# Mutating a nanobody against a Jannaschia AsnC family protein

Target, an AsnC family protein from Jannaschia: MNCVFVQIRCKPATAYKVAEAIALREIHSELYSTSGEYDLLVKLYIPKDKDVGLYINDNLLDIEGIERTLTTLTFRTF

Starting nanobody (numbered sequentially, not by an antibody scheme): QVQLAESGGGLVQAGGSLRLSCAASGRTSGFYPNGWFRQAPGKERDFVAGIMSVDGETYYADSVKGRFTITRDNYKNTLYLQMDSLKPEDTAVYYCKGYEWDRSDGKIRDVWGQGTLVTVSS

Structure prediction before any mutation:
């Protein structure tokens, strides 16, 4: 499994709806509300045989209310 | 702390019906049970049905669409699953799930019930 973080910027007044949709889909290991340019932070574990971009597109990006995302790949844990 | 408790499971013949309930207890302010999942022996837990607290929109797995109906009583903070036209392949432990928002660290945490067994005999 590859560990990936996704920051999500939501359209105005949609962050709770987007967060609830993510929670219902059960694709996250952790989910946070955040301050700043982005509204949510999602920690995911992605199967190593899957393309990270396609996996996120297929499992996350069709949720209504998402305006923009920033994906951070990880290489190792300390 | 919120706890979820499922009830209404049991043994039923194929073609029959059951209604599951999921009650929230404890510190329930701002908490909403919103989904049903099931786990058959030796299989992963699968999504069954969900209802969005924001707008009441419902979602169903293809395998149960048209047979199962999810509802929520906002006054009782109770989630229901009406299961009609039951089939042997619906045999599983059924779990309800909700989420809570921990404002102290911003984390949105899943809360799971302990499950209720549904057995559908042929």
């Amino acid at each position: 499994m590859n560990c990936v973080f996704v920051q999500i910027r939501c359209k105005p007044a949609t962050a709770y709806k987007v967060a609830e949709a993510i929670a219902l889909r059960e694709i996250h290991s952790e989910l946070y509300s955040t301050s700043g340019e982005y509204d949510l932070l999602v920690k995911l574990y992605i199967p190593k045989d899957k393309d990270v971009g396609l996996y996120i597109n297929d499992n996350l990006l069709d949720i209504e209310g998402i305006e923009r995302t920033l994906t951070t790949l990880t290489f190792r844990t300390f | 702390q919120v706890q979820l408790a499922e009830s209404g499971g049991g043994l039923v013949q194929a073609g029959g019906s059951l209604r599951l309930s999921c009650a929230a207890s404890g510190r329930t302010s701002g908490f909403y049970p919103n989904g049903w999942f099931r786990q058959a022996p030796g299989k992963e837990r699968d999504f069954v049905a969900g209802i969005m607290s924001v707008d009441g929109e419902t979602y169903y797995a293809d395998s149960v669409k048209g047979r199962f109906t999810i509802t929520r009583d906002n006054y009782k903070n109770t989630l229901y699953l009406q299961m009609d036209s039951l089939k042997p392949e619906d045999t599983a432990v059924y779990y309800c799930k909700g989420y809570e928002w921990d404002r102290s660290d911003g984390k949105i945490r899943d809360v799971w019930g302990q499950g209720t067994l549904v057995t559908v005999s042929s």

All structures and binding effects here are computed predictions, not measurements.

## CDR1 and CDR2 at the target helix

Is the binder variant Asn34Glu + Gly50Tyr + Ser53Ile positive, negative or null for affinity?

Result: Negative, by prediction, so the starting design remains the parent, the best design so far. In the parent, Ser53 of CDR2 hydrogen bonds to target Glu20, while Asn34 of CDR1 and Gly50 of CDR2 graze target Leu24. The variant cannot be placed reliably on the target. Isoleucine lacks serine's hydroxyl, glutamate brings a like charge near Glu20, and tyrosine adds bulk, so any of them could be responsible.

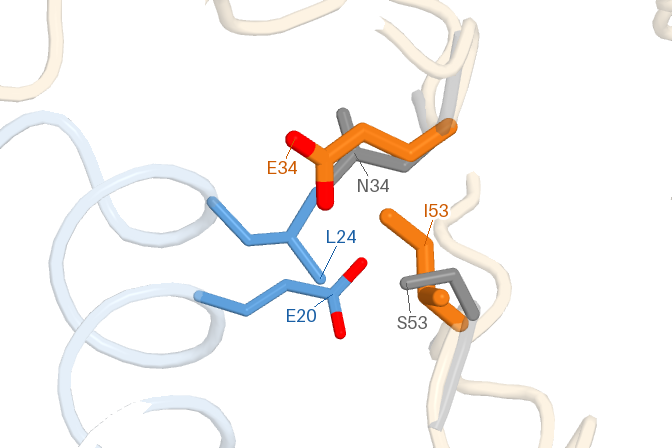
Ser53Ile and Asn34Glu laid onto the parent's pose near target Glu20 and Leu24, with old side chains gray, new ones orange and target residues blue. Throughout, dashed lines are the polar contacts of just the one model drawn; only those that persist from model to model count as bonds in the text.

Is binding preserved, improved or reduced by Val54Pro in CDR2?

Result: Predicted binding is reduced. Val54 rests against target Lys17, and with proline no dependable binding arrangement emerges. Proline restricts the backbone and removes its NH, which may distort the loop beside the hydrogen-bonding Ser53.

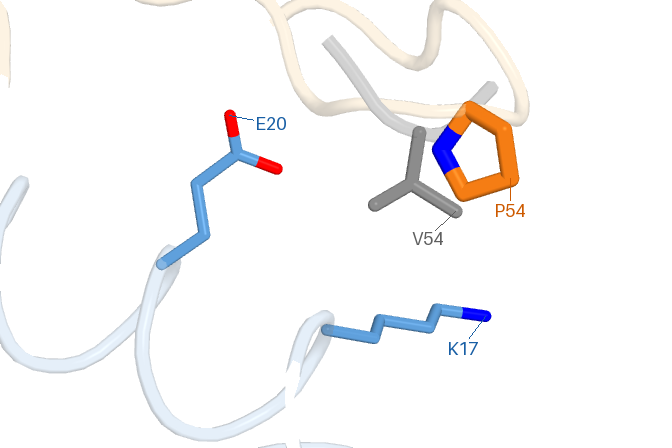
Val54Pro with target Lys17 and Glu20.

What is the best estimate for Asn34Leu + Arg103Phe: does it strengthen, weaken or preserve binding?

Result: It strengthens binding, by this estimate, and becomes the parent. Where Asn34 only brushed the helix, leucine sits against target Glu20, Ala23 and Leu24. In CDR3, Phe103 gives up arginine's hydrogen bond to target Tyr16 and finds no lasting partner, although binder Val54 now meets Tyr16. Better nonpolar packing on the helix is a plausible explanation, but neither mutation is tested alone.

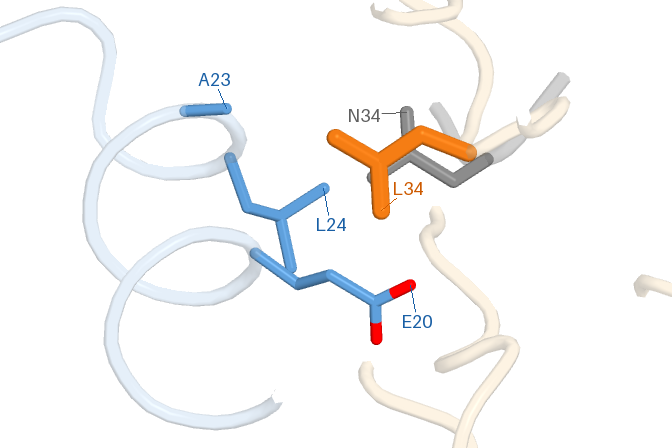
Asn34Leu with target Glu20, Ala23 and Leu24.

## CDR3 along the target strand

Hypothetically, would Asp105Ser in CDR3 give a better or a worse binder?

Result: Neither, by prediction, and the parent stays. Aspartate and serine both merely skim target Tyr32, so the charge at this peripheral position seems to matter little.

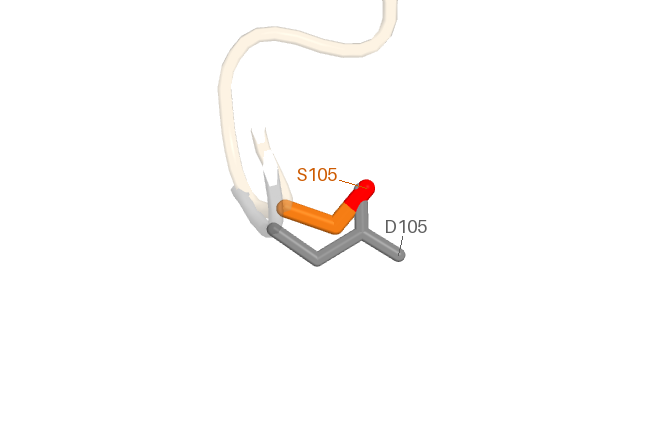
Asp105Ser, with no target residue close enough to draw.

How does Val54Ile + Ile108Phe affect recognition of the target?

Result: Predicted recognition is essentially the same, and neither mutation is kept. In CDR3, Phe108 retains isoleucine's packing and backbone hydrogen bond with target Leu31, and also reaches target Ala19, Tyr32 and Ser33. Ile54 keeps valine's contact with target Tyr16 but loses Lys17. The aromatic ring evidently fits, yet its wider contact brings no net gain in this pairing.

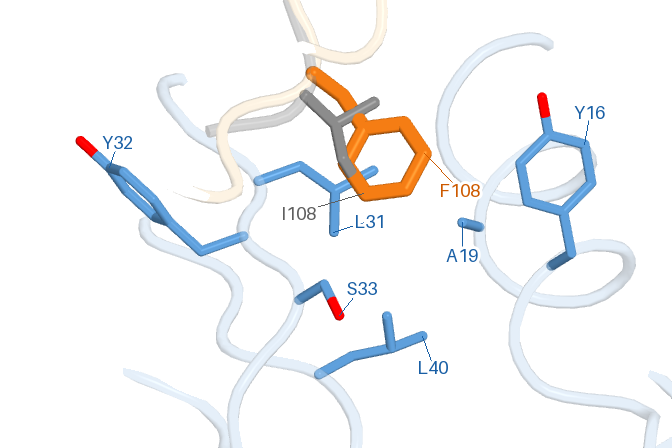
Ile108Phe with target Tyr16, Ala19, Leu31, Tyr32, Ser33 and Leu40.

How is the favourability of binding affected by Val54Ile + Asp105Asn + Lys107Pro?

Result: It is predicted to go down, and the variant's placement becomes uncertain. The parent's Lys107 lies against target Glu30 and Tyr32, between binder Gly106 and Ile108, whose backbones bond to the target strand. Proline could disrupt that pairing. It is the leading suspect, since Val54Ile and a different change at 105 were tolerated earlier.

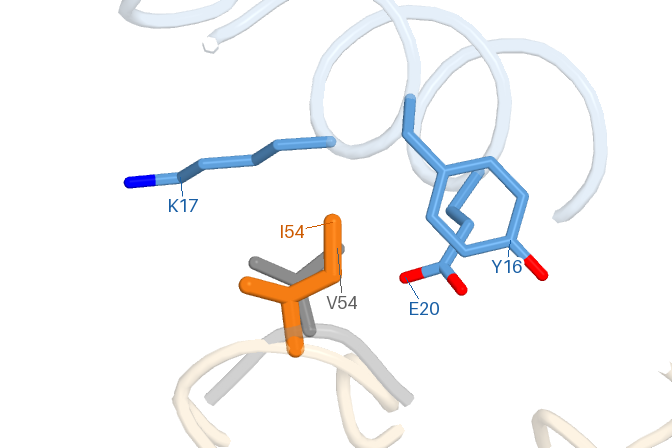
Val54Ile with target Tyr16, Lys17 and Glu20.

Does Lys107Gly rate as positive, negative or null for affinity?

Result: Negative, by prediction, with no trustworthy model of the complex. This single mutation removes the side chain that covers target Glu30 and Tyr32. Lysine's long, positively tipped chain suits an aromatic ring beside an acid, whereas glycine offers no such surface and may loosen the backbone.

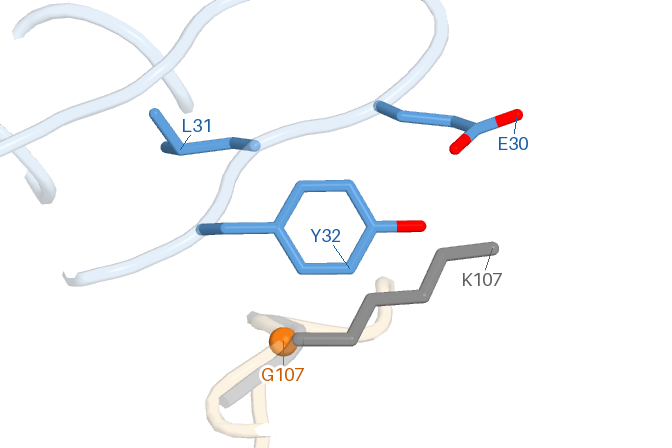
Lys107Gly with target Glu30, Leu31 and Tyr32.

Is binding preserved, improved or reduced following Tyr32Phe + Ser53Asn + Ile108Val?

Result: Predicted binding is preserved, and the parent is unchanged. The binder's Tyr32, in CDR1, has only fleeting contact with target Tyr16 and Glu20, and phenylalanine has none that persists. Asn53 reproduces serine's hydrogen bonds to Glu20, and Val108 keeps both the packing and the backbone bond with target Leu31. These conservative changes appear to leave the main interactions intact.

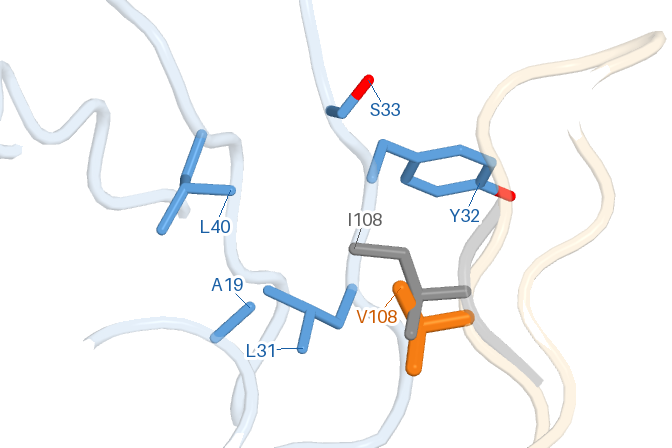
Ile108Val with target Ala19, Leu31, Tyr32, Ser33 and Leu40.

On a best estimate, does Ile108Leu strengthen, weaken or preserve binding?

Result: It is estimated to strengthen binding and is carried forward. Leucine keeps isoleucine's interactions with target Leu31 and adds contact with target Ala23. Branching one carbon farther from the backbone probably lets it bridge strand and helix, reaching an alanine that neither valine nor phenylalanine engaged.

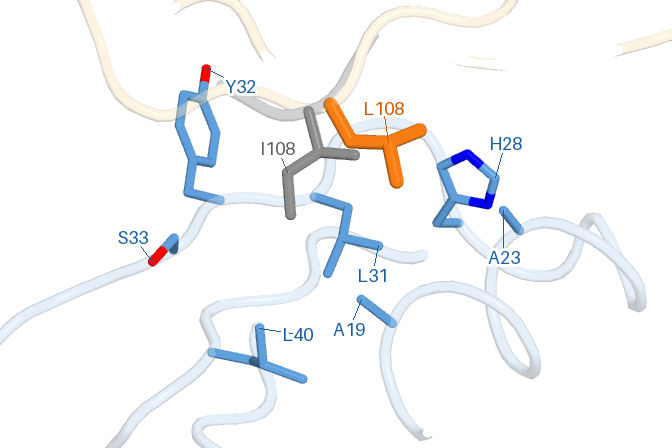
Ile108Leu with target Ala19, Ala23, His28, Leu31, Tyr32, Ser33 and Leu40.

## Contacts across helix and strand

Would Met52Leu + Lys107Arg make this a better or a worse binder?

Result: Neither better nor worse in the prediction, so the parent stands. In CDR2, Leu52 keeps methionine's contact with target Glu20 and trades Ala21 for Lys17, while binder Val54 gains a backbone hydrogen bond to Glu20. Arg107 covers target Glu30 and Tyr32 as lysine does, suggesting that either long, basic side chain can serve.

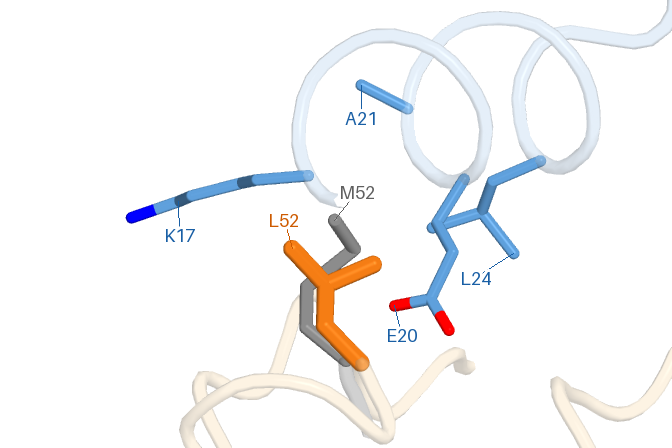
Met52Leu with target Lys17, Glu20, Ala21 and Leu24.

What does Val54Asn + Lys107Ile + Asp110Gly do to recognition of the target?

Result: Predicted recognition suffers badly, and where the variant would sit is unclear. Val54 only grazes target Glu20 in this parent, but Lys107 covers target Glu30 and Tyr32, and Asp110 of CDR3 hydrogen bonds to target His28. Glycine cannot make that side-chain bond, and any relief from removing a like charge near target Glu26 does not rescue the combination. The individual costs cannot be separated.

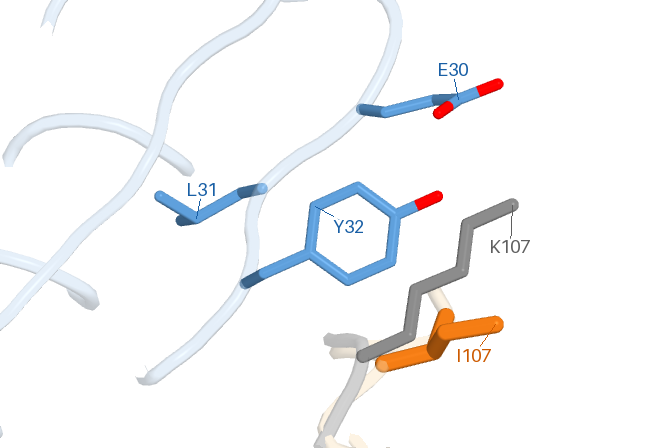
Lys107Ile with target Glu30, Leu31 and Tyr32.

How does the favourability of binding respond to Tyr99Asn + Trp101Tyr in CDR3?

Result: It is predicted to drop sharply, leaving no credible bound arrangement. The parent's Tyr99 both leans on and hydrogen bonds to target Glu20, while Trp101 spans target Tyr16, Ala19, Tyr32 and Ser33. Both replacements are smaller and probably cannot reach as far or cover as much, though one may account for most of the loss.

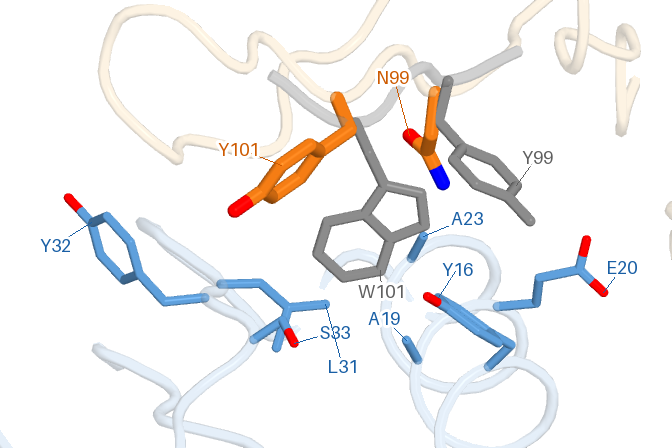
Trp101Tyr and Tyr99Asn laid onto the parent's pose, with target Tyr16, Ala19, Glu20, Ala23, Leu31, Tyr32 and Ser33.

## Loop backbones and the rim of the interface

Is Tyr59Gly + Gly106Pro positive, negative or null for affinity?

Result: Negative, according to the prediction. Gly59 in CDR2 loses tyrosine's faint contact with target Leu24, while Pro106 keeps the backbone hydrogen bond to target Ser33. Binder Leu34 and Trp101 even gain contacts, with target Glu20 and Leu40 respectively. The contacts do not explain the decline, which may reflect altered loop shape.

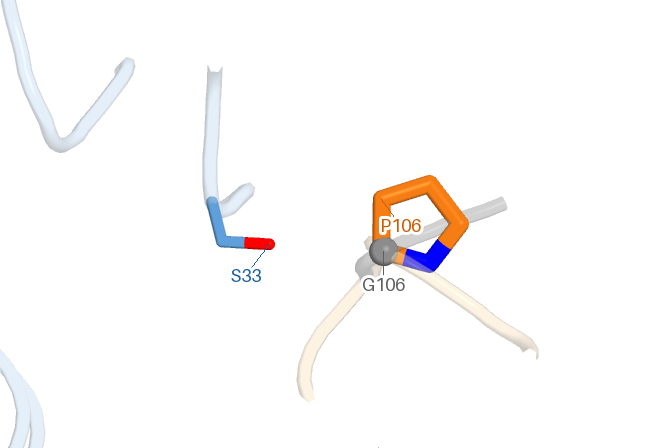
Gly106Pro with target Ser33.

Does Pro33Ile + Asp105Ser leave binding preserved, improved or reduced?

Result: Improved, as modelled, and this variant becomes the parent. Position 33 of CDR1 has no persistent target contact before or after, and 105 still just skims target Tyr32. Binder Leu34 gains contact with target Glu20, while framework Phe47 loses target Leu24. Asp105Ser alone was neutral in an earlier parent, which tentatively points to Pro33Ile, perhaps through freeing the backbone next to Leu34.

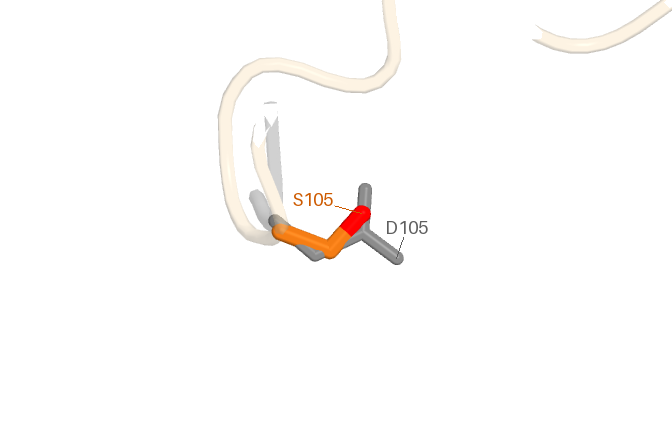
Asp105Ser, with no target residue near enough to show.

By the best estimate, does Phe31Gly + Tyr32Gly + Phe103Asp strengthen, weaken or preserve binding?

Result: It greatly strengthens predicted binding, and all three mutations are kept. None of these binder positions, 31 and 32 in CDR1 or 103 in CDR3, touches the target consistently before or after. Binder Phe47 regains target Leu24, but that hardly explains so large a gain. Removing the aromatic rings may let the loops settle differently.

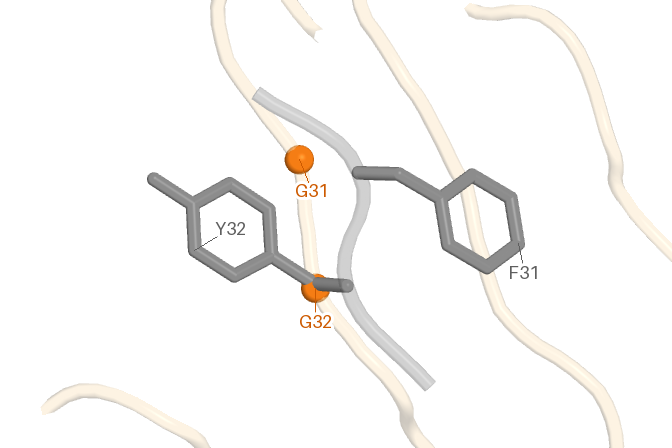
Phe31Gly and Tyr32Gly, with no target residue within drawing range.

## Side chains facing target Lys17, Ala23 and Glu30

Hypothetically, would the nanobody be better or worse at binding its target with Ser53Asn + Asp55Ile in CDR2?

Result: Far worse, by prediction. Asn53 keeps the hydrogen bonds to target Glu20 and adds packing there, but Ile55 cannot form aspartate's salt bridge with target Lys17 and scarcely reaches it. Binder Met52 and Val54 also lose Lys17, as does the salt bridge from binder Glu57. Since Ser53Asn was tolerated in an earlier combination, the missing negative charge is the likelier cause.

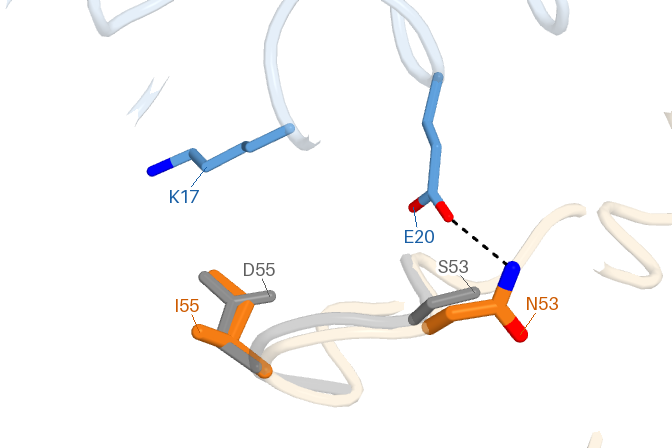
Ser53Asn and Asp55Ile with target Lys17 and Glu20.

How well does the binder recognise the target after Leu34Ile + Lys107Val?

Result: Recognition is predicted to suffer. Ile34 meets the same target residues as leucine: Glu20, Ala23 and Leu24. Val107 still touches target Tyr32 but no longer Glu30. Valine's short, uncharged side chain may be the problem, although a poorer fit of isoleucine cannot be excluded.

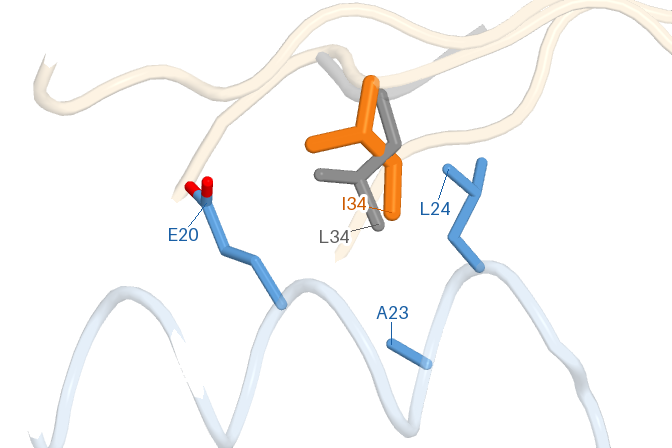
Leu34Ile with target Glu20, Ala23 and Leu24.

How is the favourability of binding affected by Leu108Thr?

Result: It falls steeply in the prediction. Threonine keeps the backbone bond and packing with target Leu31 but loses target Ala23, and binder Met52 loses target Ala21. A new salt bridge from binder Lys107 to target Glu30 does not compensate. Threonine probably underfills this nonpolar site while bringing a hydroxyl into it.

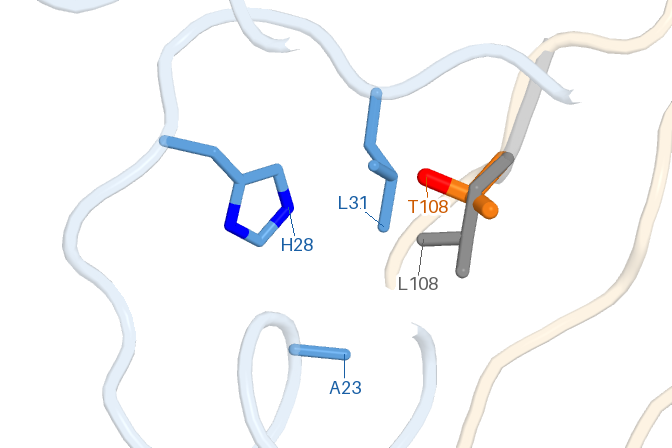
Leu108Thr with target Ala23, His28 and Leu31.

Would you rate Ser53Lys + Gly106Ser + Lys107His as positive, negative or null for affinity?

Result: Strongly negative, by prediction. Lys53 keeps the backbone bond to target Glu20 but loses the side-chain one, despite its complementary charge. His107 touches target Tyr32 but not Glu30, and binder Met52 loses target Lys17. Ser106 retains the backbone bond to target Ser33 and adds packing, while binder Val54 gains packing and a backbone bond with Glu20. The losses seem to outweigh these gains, though no single mutation can be blamed.

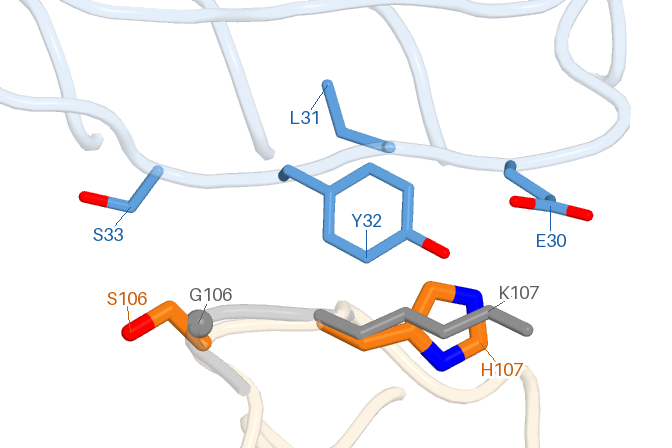
Lys107His and Gly106Ser with target Glu30, Leu31, Tyr32 and Ser33.

## What this target wants from a binder

The best design overall carries Phe31Gly + Tyr32Gly + Pro33Ile + Asn34Leu + Arg103Asp + Asp105Ser + Ile108Leu. Its interface is modelled with confidence, and it is predicted to bind far better than the starting design.

Final sequence: QVQLAESGGGLVQAGGSLRLSCAASGRTSGGGILGWFRQAPGKERDFVAGIMSVDGETYYADSVKGRFTITRDNYKNTLYLQMDSLKPEDTAVYYCKGYEWDDSSGKLRDVWGQGTLVTVSS

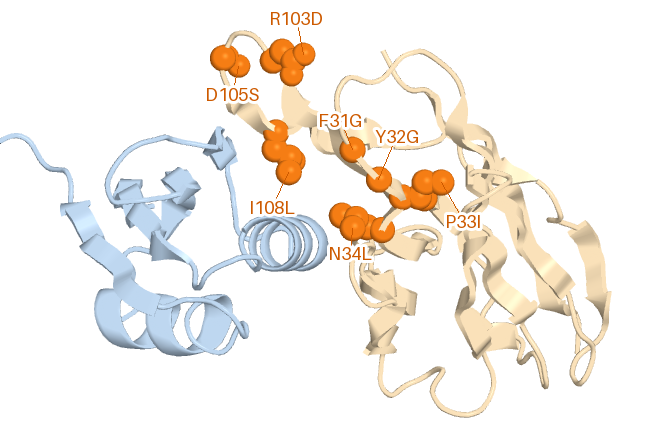
The final complex, with the target pale blue, the binder pale orange and side chains that differ from the start as orange spheres.

On the target helix, the predictions favor nonpolar cover for Ala21, Ala23 and Leu24, supplied by binder Leu34, Met52, Phe37 and Phe47. The helix's charges need partners too: binder Asp55 and Glu57 for target Lys17, and hydrogen bond donors such as binder Ser53 and Tyr99 for target Glu20.

Along the target strand, they favor backbone pairing from binder positions 106 and 108, a long basic side chain at 107 over target Glu30 and Tyr32, and the large ring of binder Trp101. Leucine at 108, bridging target Ala23 and Leu31, is the most clearly isolated gain. At the target's loop, the final design pairs binder Lys97 with Glu26 and Asp110 with His28, and lays Phe37 and Trp112 against Glu26.

The predictions argue against proline at binder position 54, glycine at 107 and threonine at 108. With less certainty, because these changes came in combinations, they discourage removing the acid at 55, shortening 107, or shrinking Tyr99 and Trp101. They also favor shedding the aromatic side chains at binder positions 31, 32 and 103 together, a reminder that residues with no lasting target contact can still shape the predicted outcome.